Side-chain substitutions in a minibinder against a bacterial diguanylate cyclase

Target, a bacterial diguanylate cyclase: MLARQAHTDPLTGVGNRRHFFEEAARELSRSRRNDKPLAMLMLDIDRFKGINDAYGHDAGDAVLRALCATSLATVRTIDVFARIGGEEFAVLLPETAVKEAEPVAERLRARLAVTPVDLPGGKSVSFTVSVGVSAMRPGEDSCEEILKRADKALYEAKAAGRNRVHISNE

Starting minibinder: NEERERLEELQRQIEELKRQMDEAMQSASNGTMSPSEREEAIASLFKELREVQMEYRRLQREMDDN

Predicted starting complex, target first:
Amino acid sequence: MLARQAHTDPLTGVGNRRHFFEEAARELSRSRRNDKPLAMLMLDIDRFKGINDAYGHDAGDAVLRALCATSLATVRTIDVFARIGGEEFAVLLPETAVKEAEPVAERLRARLAVTPVDLPGGKSVSFTVSVGVSAMRPGEDSCEEILKRADKALYEAKAAGRNRVHISNE
Amino acid sequence: NEERERLEELQRQIEELKRQMDEAMQSASNGTMSPSEREEAIASLFKELREVQMEYRRLQREMDDN
């Protein structure tokens, strides 16, 4: 059935970009209606090309799957976790202000950093992520702009040395 | 109502699967499982967790739309 392919990532089975923005639009509308906060995270795997170059694309795929398993086990039921690019992931945090989103982002970063990825042949690899955090501004109605601020914060995390969380400027 | 009760049951299943996944991940750090056994356990739990979470969101969307 094409409906599953339209909303899920075929490699990892988590929600895809379309799923993320559809859920984000619904939660943004709810947040505005109920005067509740909303936050977003943008995650990117540090030096992912290096992992693929060193261990092959099957290893990169294993890293992607491990990232998804750990992340889904970490976030709340109401949170939305999705793969929005090749090595890029987004998290939607309903009813979450920036001060509450920061510890969630740090918990994800820390747990992923200690998650071993078992490869064929008995080898193991580790990885880290950089994370950008943003929150809905008063009166805001654009999920794309919220995520864009998280993406900019993610860029700052990478520039600062990777394997860290950066909070978007208001 | 019955739809709300089902939603709550799915949520309980999700929390239980998360607990089991955390245990499987901890077994690696304390040496309880081989890497192969751990990977299989985590993959199985992840697949089930993903399916239950997708059902939870599908039901929630239907309840919101109606």

All structures and binding outcomes here are computed estimates, and none has been measured.

The first candidate carries I14V and Q60L and is predicted to bind much more tightly than the starting design. The shorter Val14 only grazes the target's Thr77. On the binder's second helix, Leu60 trades a faint contact with the target's Arg30 for one with Ile78, a suitable nonpolar partner. These light contacts hardly explain so large a change. Both substitutions are carried forward.

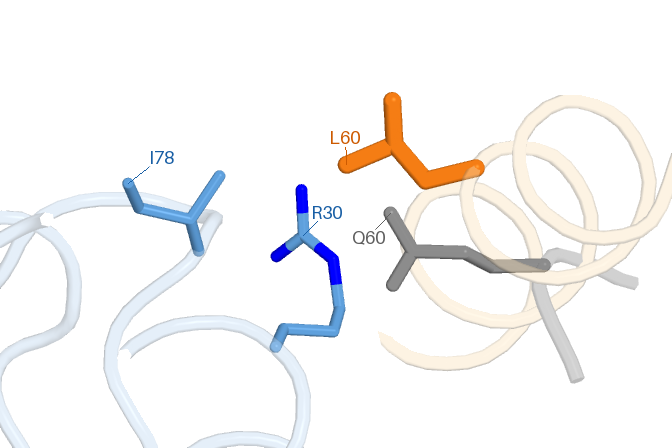
Q60L beside the target's Arg30 and Ile78, with the old side chain gray, the new one orange and target residues blue. These views use one predicted model apiece and draw its polar contacts as dashes; some don't hold up in repeat predictions, and the text doesn't count them.

Q53R with Y56Q is strongly disfavored by the calculation. In the best design so far, Gln53 rests against the target's Leu72 and Tyr56 against its Thr77. The candidate has no reliably modelled binding mode, so the responsible substitution cannot be identified.

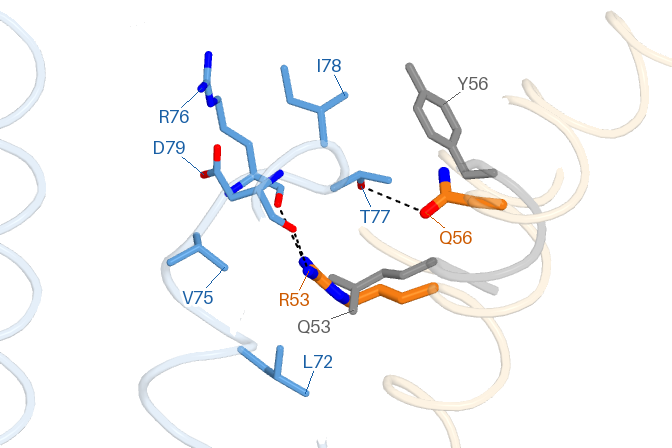
Q53R and Y56Q near the target's Leu72 and Val75 to Asp79.

With E39D and F46M, predicted affinity increases, and both are kept. Asp39 brushes the target's Arg65, whereas Glu39 has no stable partner. Met46 gives up the phenylalanine's contacts with the target's Gly13 and Val14 but stays against Cys68, Ala69 and Leu72, a nonpolar patch that may suit a flexible chain. The binder's Gln53 also gains a hydrogen bond to the backbone of target Arg76.

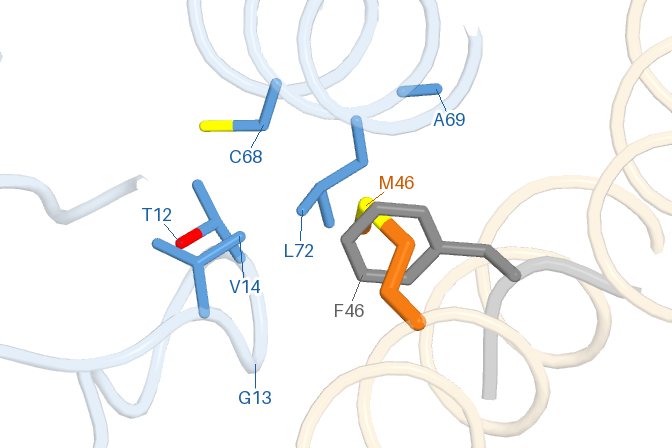
F46M among the target's Gly13, Val14, Cys68, Ala69 and Leu72.

Combining M25Y and M46V leaves predicted binding about the same, and neither is adopted. On the binder's first helix, Tyr25 touches the target's Ala66 and Ala69 in place of Ala69 and Thr70. Val46 keeps target Leu72 but exchanges Cys68 and Ala69 for Gly13 and Val14. One set of nonpolar contacts seems to substitute for another.

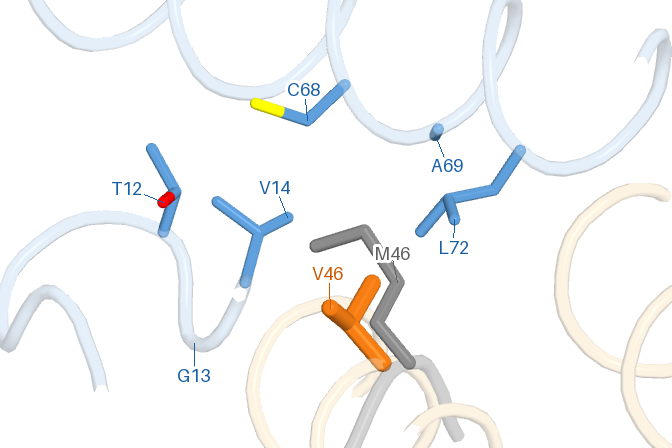
M46V with the target's Gly13, Val14, Cys68, Ala69 and Leu72.

A large predicted loss follows M21E and M54H. Met21 lies against the target's Leu72 and Ala73, while Glu21 meets Ala69, whose methyl group cannot compensate a charge. His54 exchanges the methionine's contact with target His19 for a hydrogen bond to Glu23. Placing a carboxylate against a nonpolar surface is a plausible cost, though either substitution could contribute.

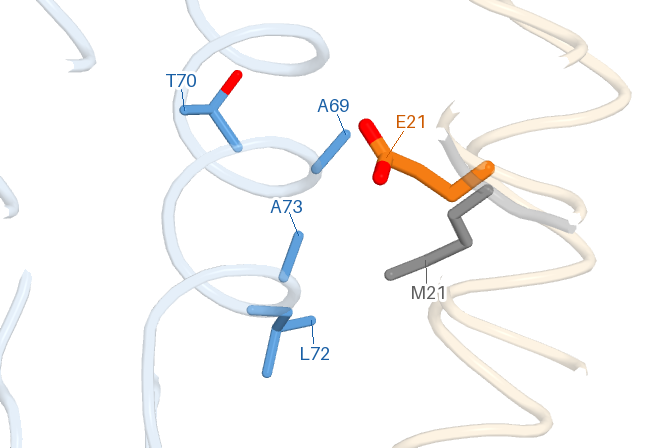
M21E beside the target's Ala69, Leu72 and Ala73.

The candidate bearing M46W and Y56V is far inferior by the score. No dependable complex emerges to replace the one in which Met46 meets the target's Cys68, Ala69 and Leu72 and Tyr56 covers Thr77 and Ile78. Tryptophan may be too bulky for the first site, or valine too short for the second.

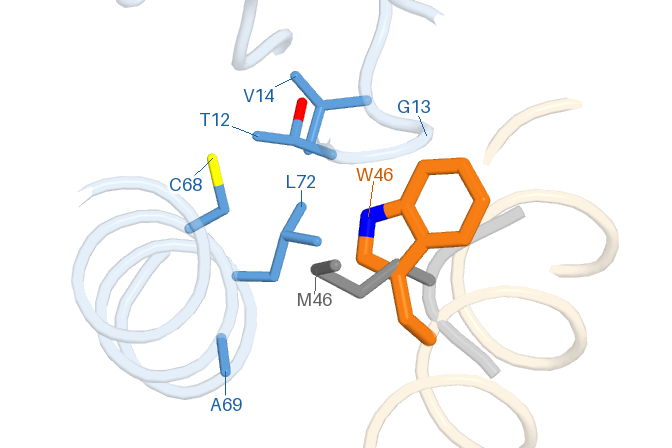
M46W near the target's Cys68, Ala69 and Leu72.

Predicted affinity falls sharply with Y56I and D64N. Ile56 scarcely reaches the target's Thr77 and loses Ile78, so hydrophobicity alone does not reproduce the tyrosine's fit. Near the binder's C-terminus, neutral Asn64 forfeits the aspartate's salt bridge to target Arg30 and its hydrogen bond to Asn34. Both losses may matter.

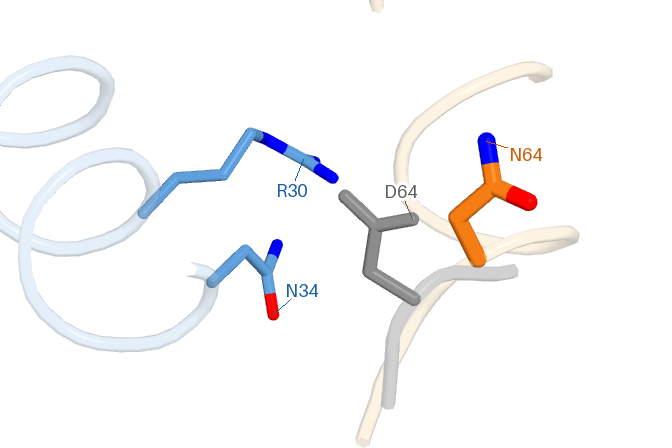
D64N facing the target's Arg30 and Asn34.

L49P together with R57S is predicted to bind far more weakly, and no trustworthy arrangement of the chains is found. Leu49 ordinarily touches the target's Leu72. Arg57 pairs with target Glu23, lies along Glu27, Ile78 and Val80, and donates a hydrogen bond to the Asp79 backbone. Serine is too short to span these partners, and proline probably disrupts the binder's second helix.

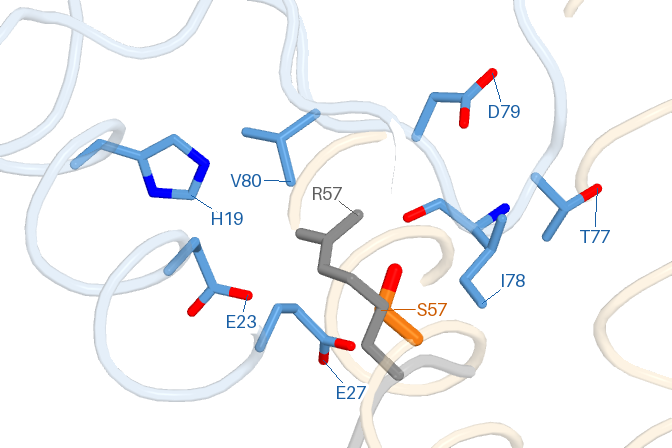
R57S, laid onto the earlier design's pose, with the target's Glu23, Glu27 and Ile78 to Val80.

The calculation heavily disfavors M25Y paired with Y56W. Tyr25 again meets the target's Ala66 and Ala69. Trp56 still covers Thr77 and Ile78, but the binder's neighboring Gln53 loses its hold on target Arg76 and Thr77. Since M25Y is tolerated alongside M46V, suspicion falls on the larger ring at position 56, although the different partner substitutions leave this uncertain.

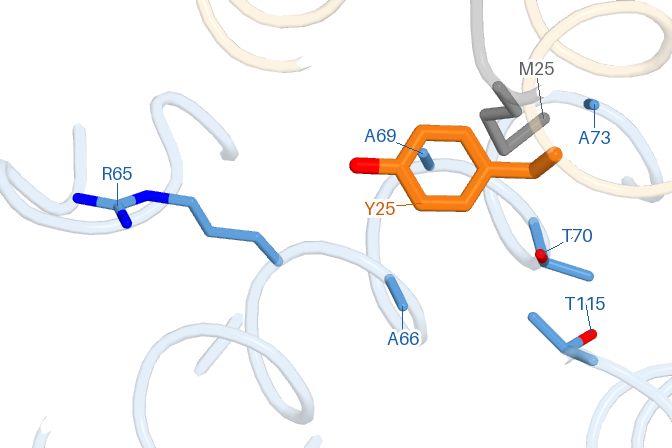
M25Y beside the target's Ala66, Ala69 and Thr70.

For K18Y and R50M, the result is a predicted loss. Lys18 hydrogen-bonds to the backbone of target Val75, while Tyr18 bonds to that of Leu72 instead. Met50 settles against the target's Thr8 and His19, which Arg50 only skims. These new contacts may not repay the losses along the binder's first helix, including the salt bridge from Asp22 to target Arg111.

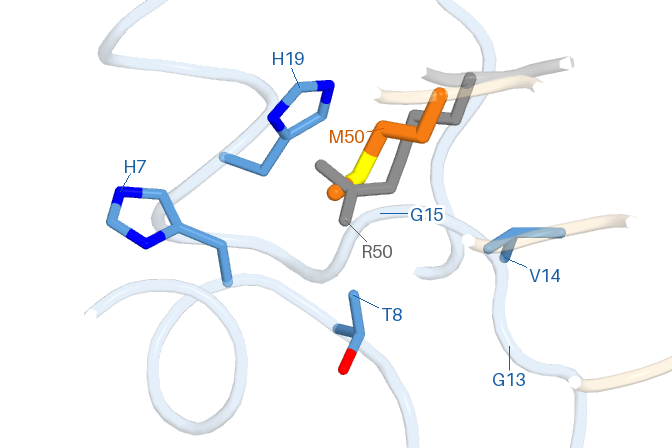
R50M near the target's Thr8, Gly13 and His19.

Q53K with Y56S scores far below the best design so far. Lys53 extends the glutamine's hydrogen bonding from the backbone of target Arg76 to that of Thr77 and Asp79. Ser56, however, is almost out of reach of Thr77 and leaves Ile78. The added polar bonds apparently cannot make up for the missing ring.

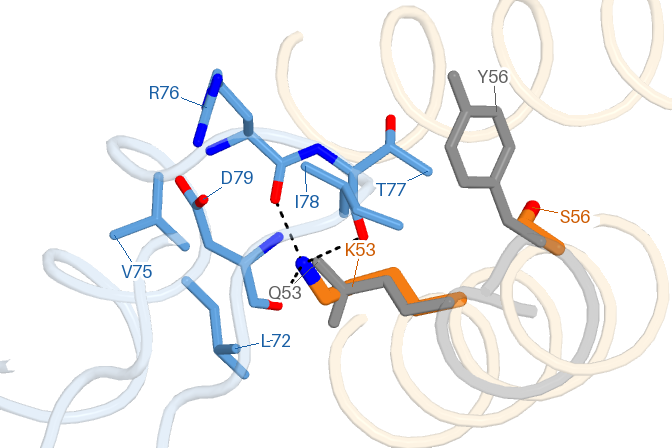
Q53K and Y56S along the target's Arg76 to Asp79.

The conservative pair R57K and D65E makes little difference to predicted affinity and is not retained. Lys57 keeps the contact with target Ile78 and the bond to the Asp79 backbone, but not the salt bridge to Glu23. Glu65 loses the aspartate's pairing with target Arg33. Neither salt bridge therefore appears essential.

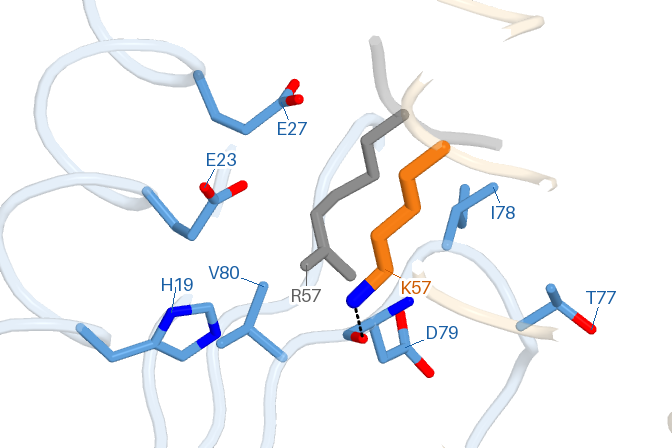
R57K with the target's Glu23, Glu27, Ile78 and Asp79.

Introducing A43K and R57E decreases predicted affinity. Neither alanine nor lysine at binder position 43 has a lasting target contact. Glu57 gains a hydrogen bond to the target's His19, but abandons Ile78 and Asp79 and puts its negative charge near Glu23. The charge reversal is the likelier cause.

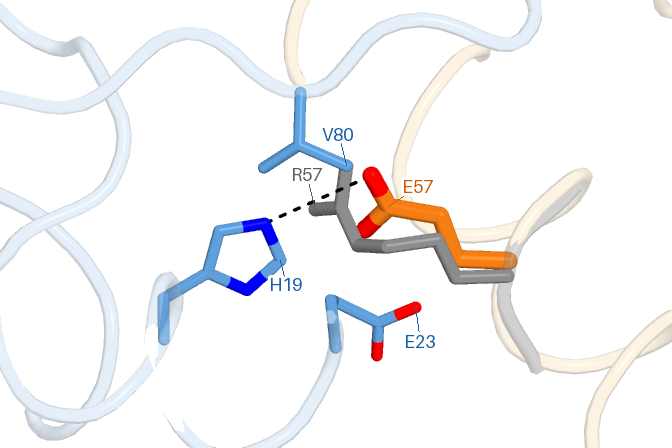
R57E near the target's His19, Glu23 and Val80, with the old binder laid onto the new pose.

M46N and Q53N are roughly neutral by the score and are set aside. Asn46 leaves the target's Cys68 and Ala69, touches Gly13, Val14 and Leu72, and hydrogen-bonds to the Thr12 backbone. Asn53 stays against target Thr77 but loses the bond to Arg76. Position 46 seems to accept a small polar group when the target's backbone can satisfy it.

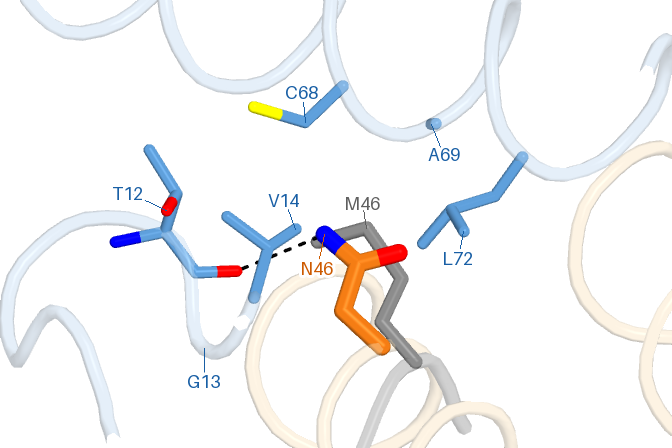
M46N with the target's Thr12 to Val14 and Leu72.

The substitutions M21L and A43F bring a predicted gain and are carried forward. Leu21 sits against the target's Ala69 rather than Leu72 and Ala73. Phe43 reaches the target loop of Leu11, Thr12 and Gly13, where alanine has no steady contact, and the binder's Arg50 gains a hydrogen bond to target His19. The newly covered loop is a plausible source of the gain, though Leu21 may share in it.

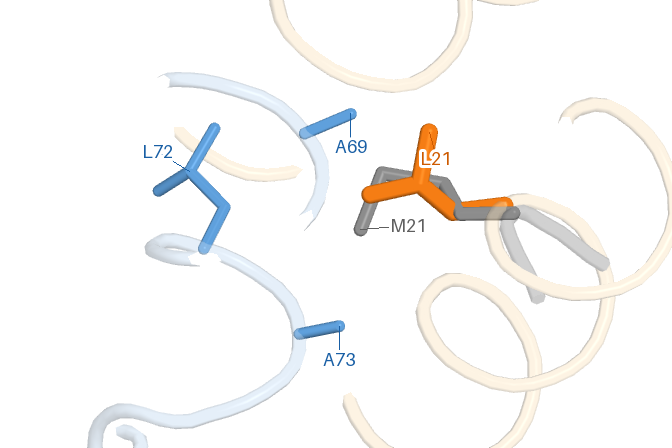
M21L beside the target's Ala69, Leu72 and Ala73.

With K18R and R57N, the binder is expected to bind much more weakly. Arg18 adds hydrogen bonds to the backbone of target Leu72 and Arg76. Asn57 bonds to the Thr77 backbone but surrenders all the arginine's partners, including Ile78 and Asp79. Since the tolerated lysine keeps those two, the loss of a long, positive side chain here may be what counts.

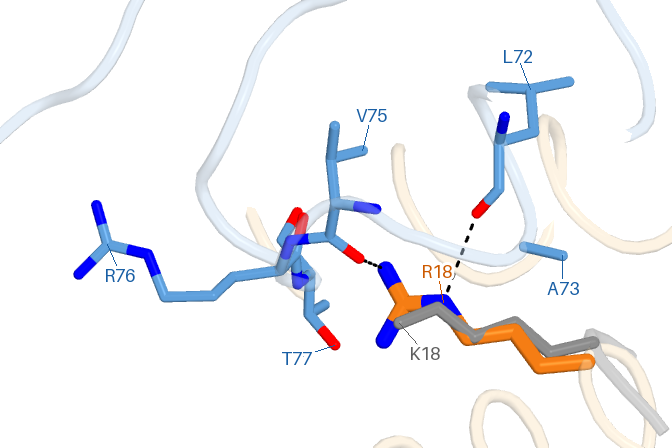
K18R alongside the target's Leu72, Ala73, Val75 and Arg76.

Predicted binding is essentially unchanged by M54T and D64E, and neither is kept. Thr54 has only a glancing contact with the target's His19, against which Met54 rests. Glu64 preserves the salt bridge to target Arg30 and the hydrogen bond to Asn34, despite approaching the like-charged Glu95. Either acidic side chain seems to serve here.

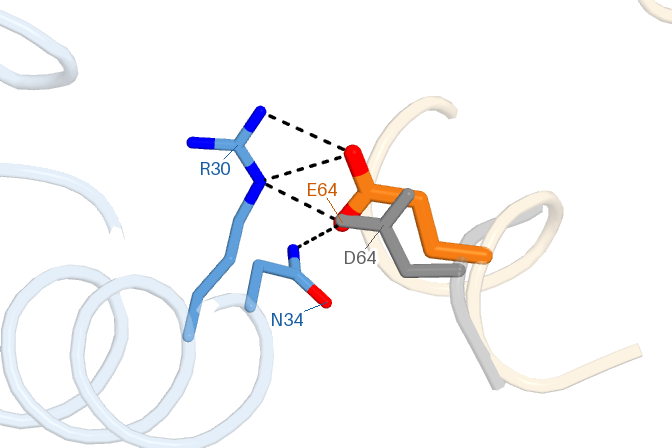
D64E facing the target's Arg30 and Asn34.

The calculation favors L49D with Q53R, and both are adopted. Asp49 lies against the target's Leu72, which Leu49 by now hardly reaches. Arg53 keeps the contact with target Thr77 and the backbone bond to Arg76, exchanging those to Thr77 and Asp79 for one to Leu72. Aspartate is an unlikely partner for leucine, but it could steady Arg53 one helical turn away. Arginine's presence here also suggests that Y56Q drove the earlier pair's predicted loss.

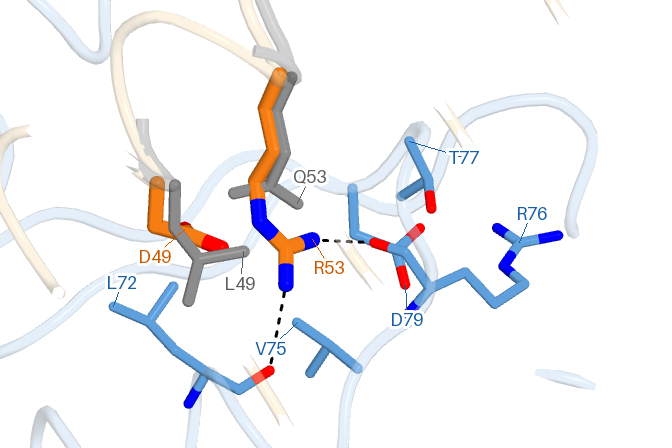
Q53R and L49D near the target's Leu72, Arg76 and Thr77.

R53M combined with D65L produces a steep predicted loss. Met53 still touches the target's Thr77 but cannot donate hydrogen bonds to the backbone of Leu72 and Arg76. Leu65 loses the salt bridge to target Arg33. Because that bridge appears dispensable in the D65E candidate, removing the polar group at position 53 is the more probable cause.

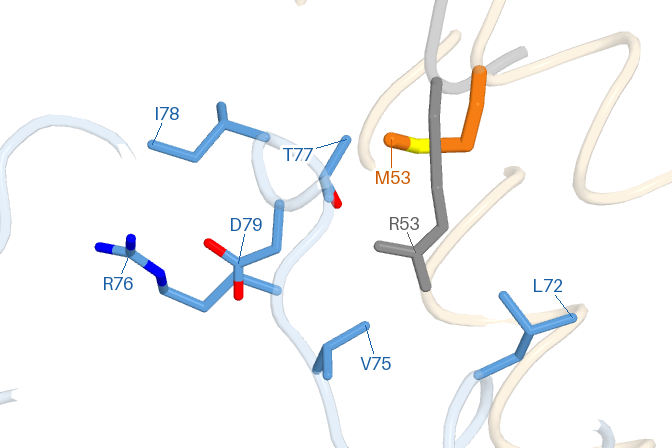
R53M with the target's Leu72, Arg76 and Thr77.

The best design overall carries I14V, M21L, E39D, A43F, F46M, L49D, Q53R and Q60L. It has a confidently modelled interface and is predicted to bind much more tightly than the starting design.

Its sequence is: NEERERLEELQRQVEELKRQLDEAMQSASNGTMSPSERDEAIFSLMKEDREVRMEYRRLLREMDDN

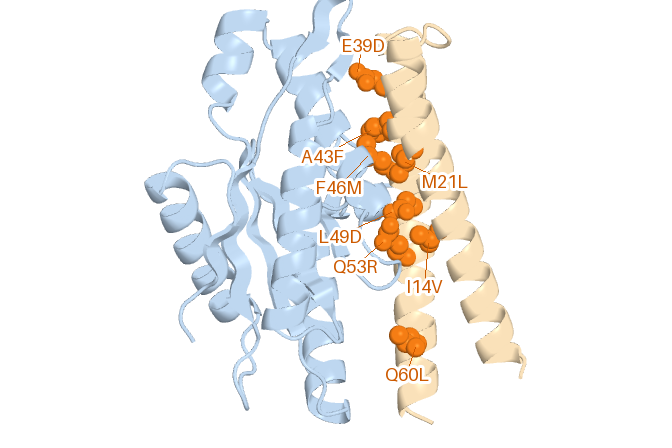
The whole final complex, with the target pale blue, the binder pale orange and side chains that differ from the start as orange spheres.

The predictions favor a binder that grips the target's loop from Val75 to Asp79, with tyrosine at position 56 over Thr77 and Ile78, a hydrogen-bond donor such as arginine at 53, and arginine or lysine at 57. Every candidate replacing Tyr56 fares much worse in the calculation, although substitutions always come in pairs and no single effect is isolated.

Around this core, the calculation prefers nonpolar side chains: leucine at 21 against the target's Ala69, phenylalanine at 43 over Leu11 to Gly13, methionine at 46 against Cys68, Ala69 and Leu72, and leucine at 60 beside Ile78. Position 46 also appears to tolerate valine or asparagine, and position 64 suits an acid facing target Arg30. The predictions argue against a negative charge at 21 or 57, a short side chain at 57, methionine at 53, proline within the second helix and, less certainly, tryptophan at 46.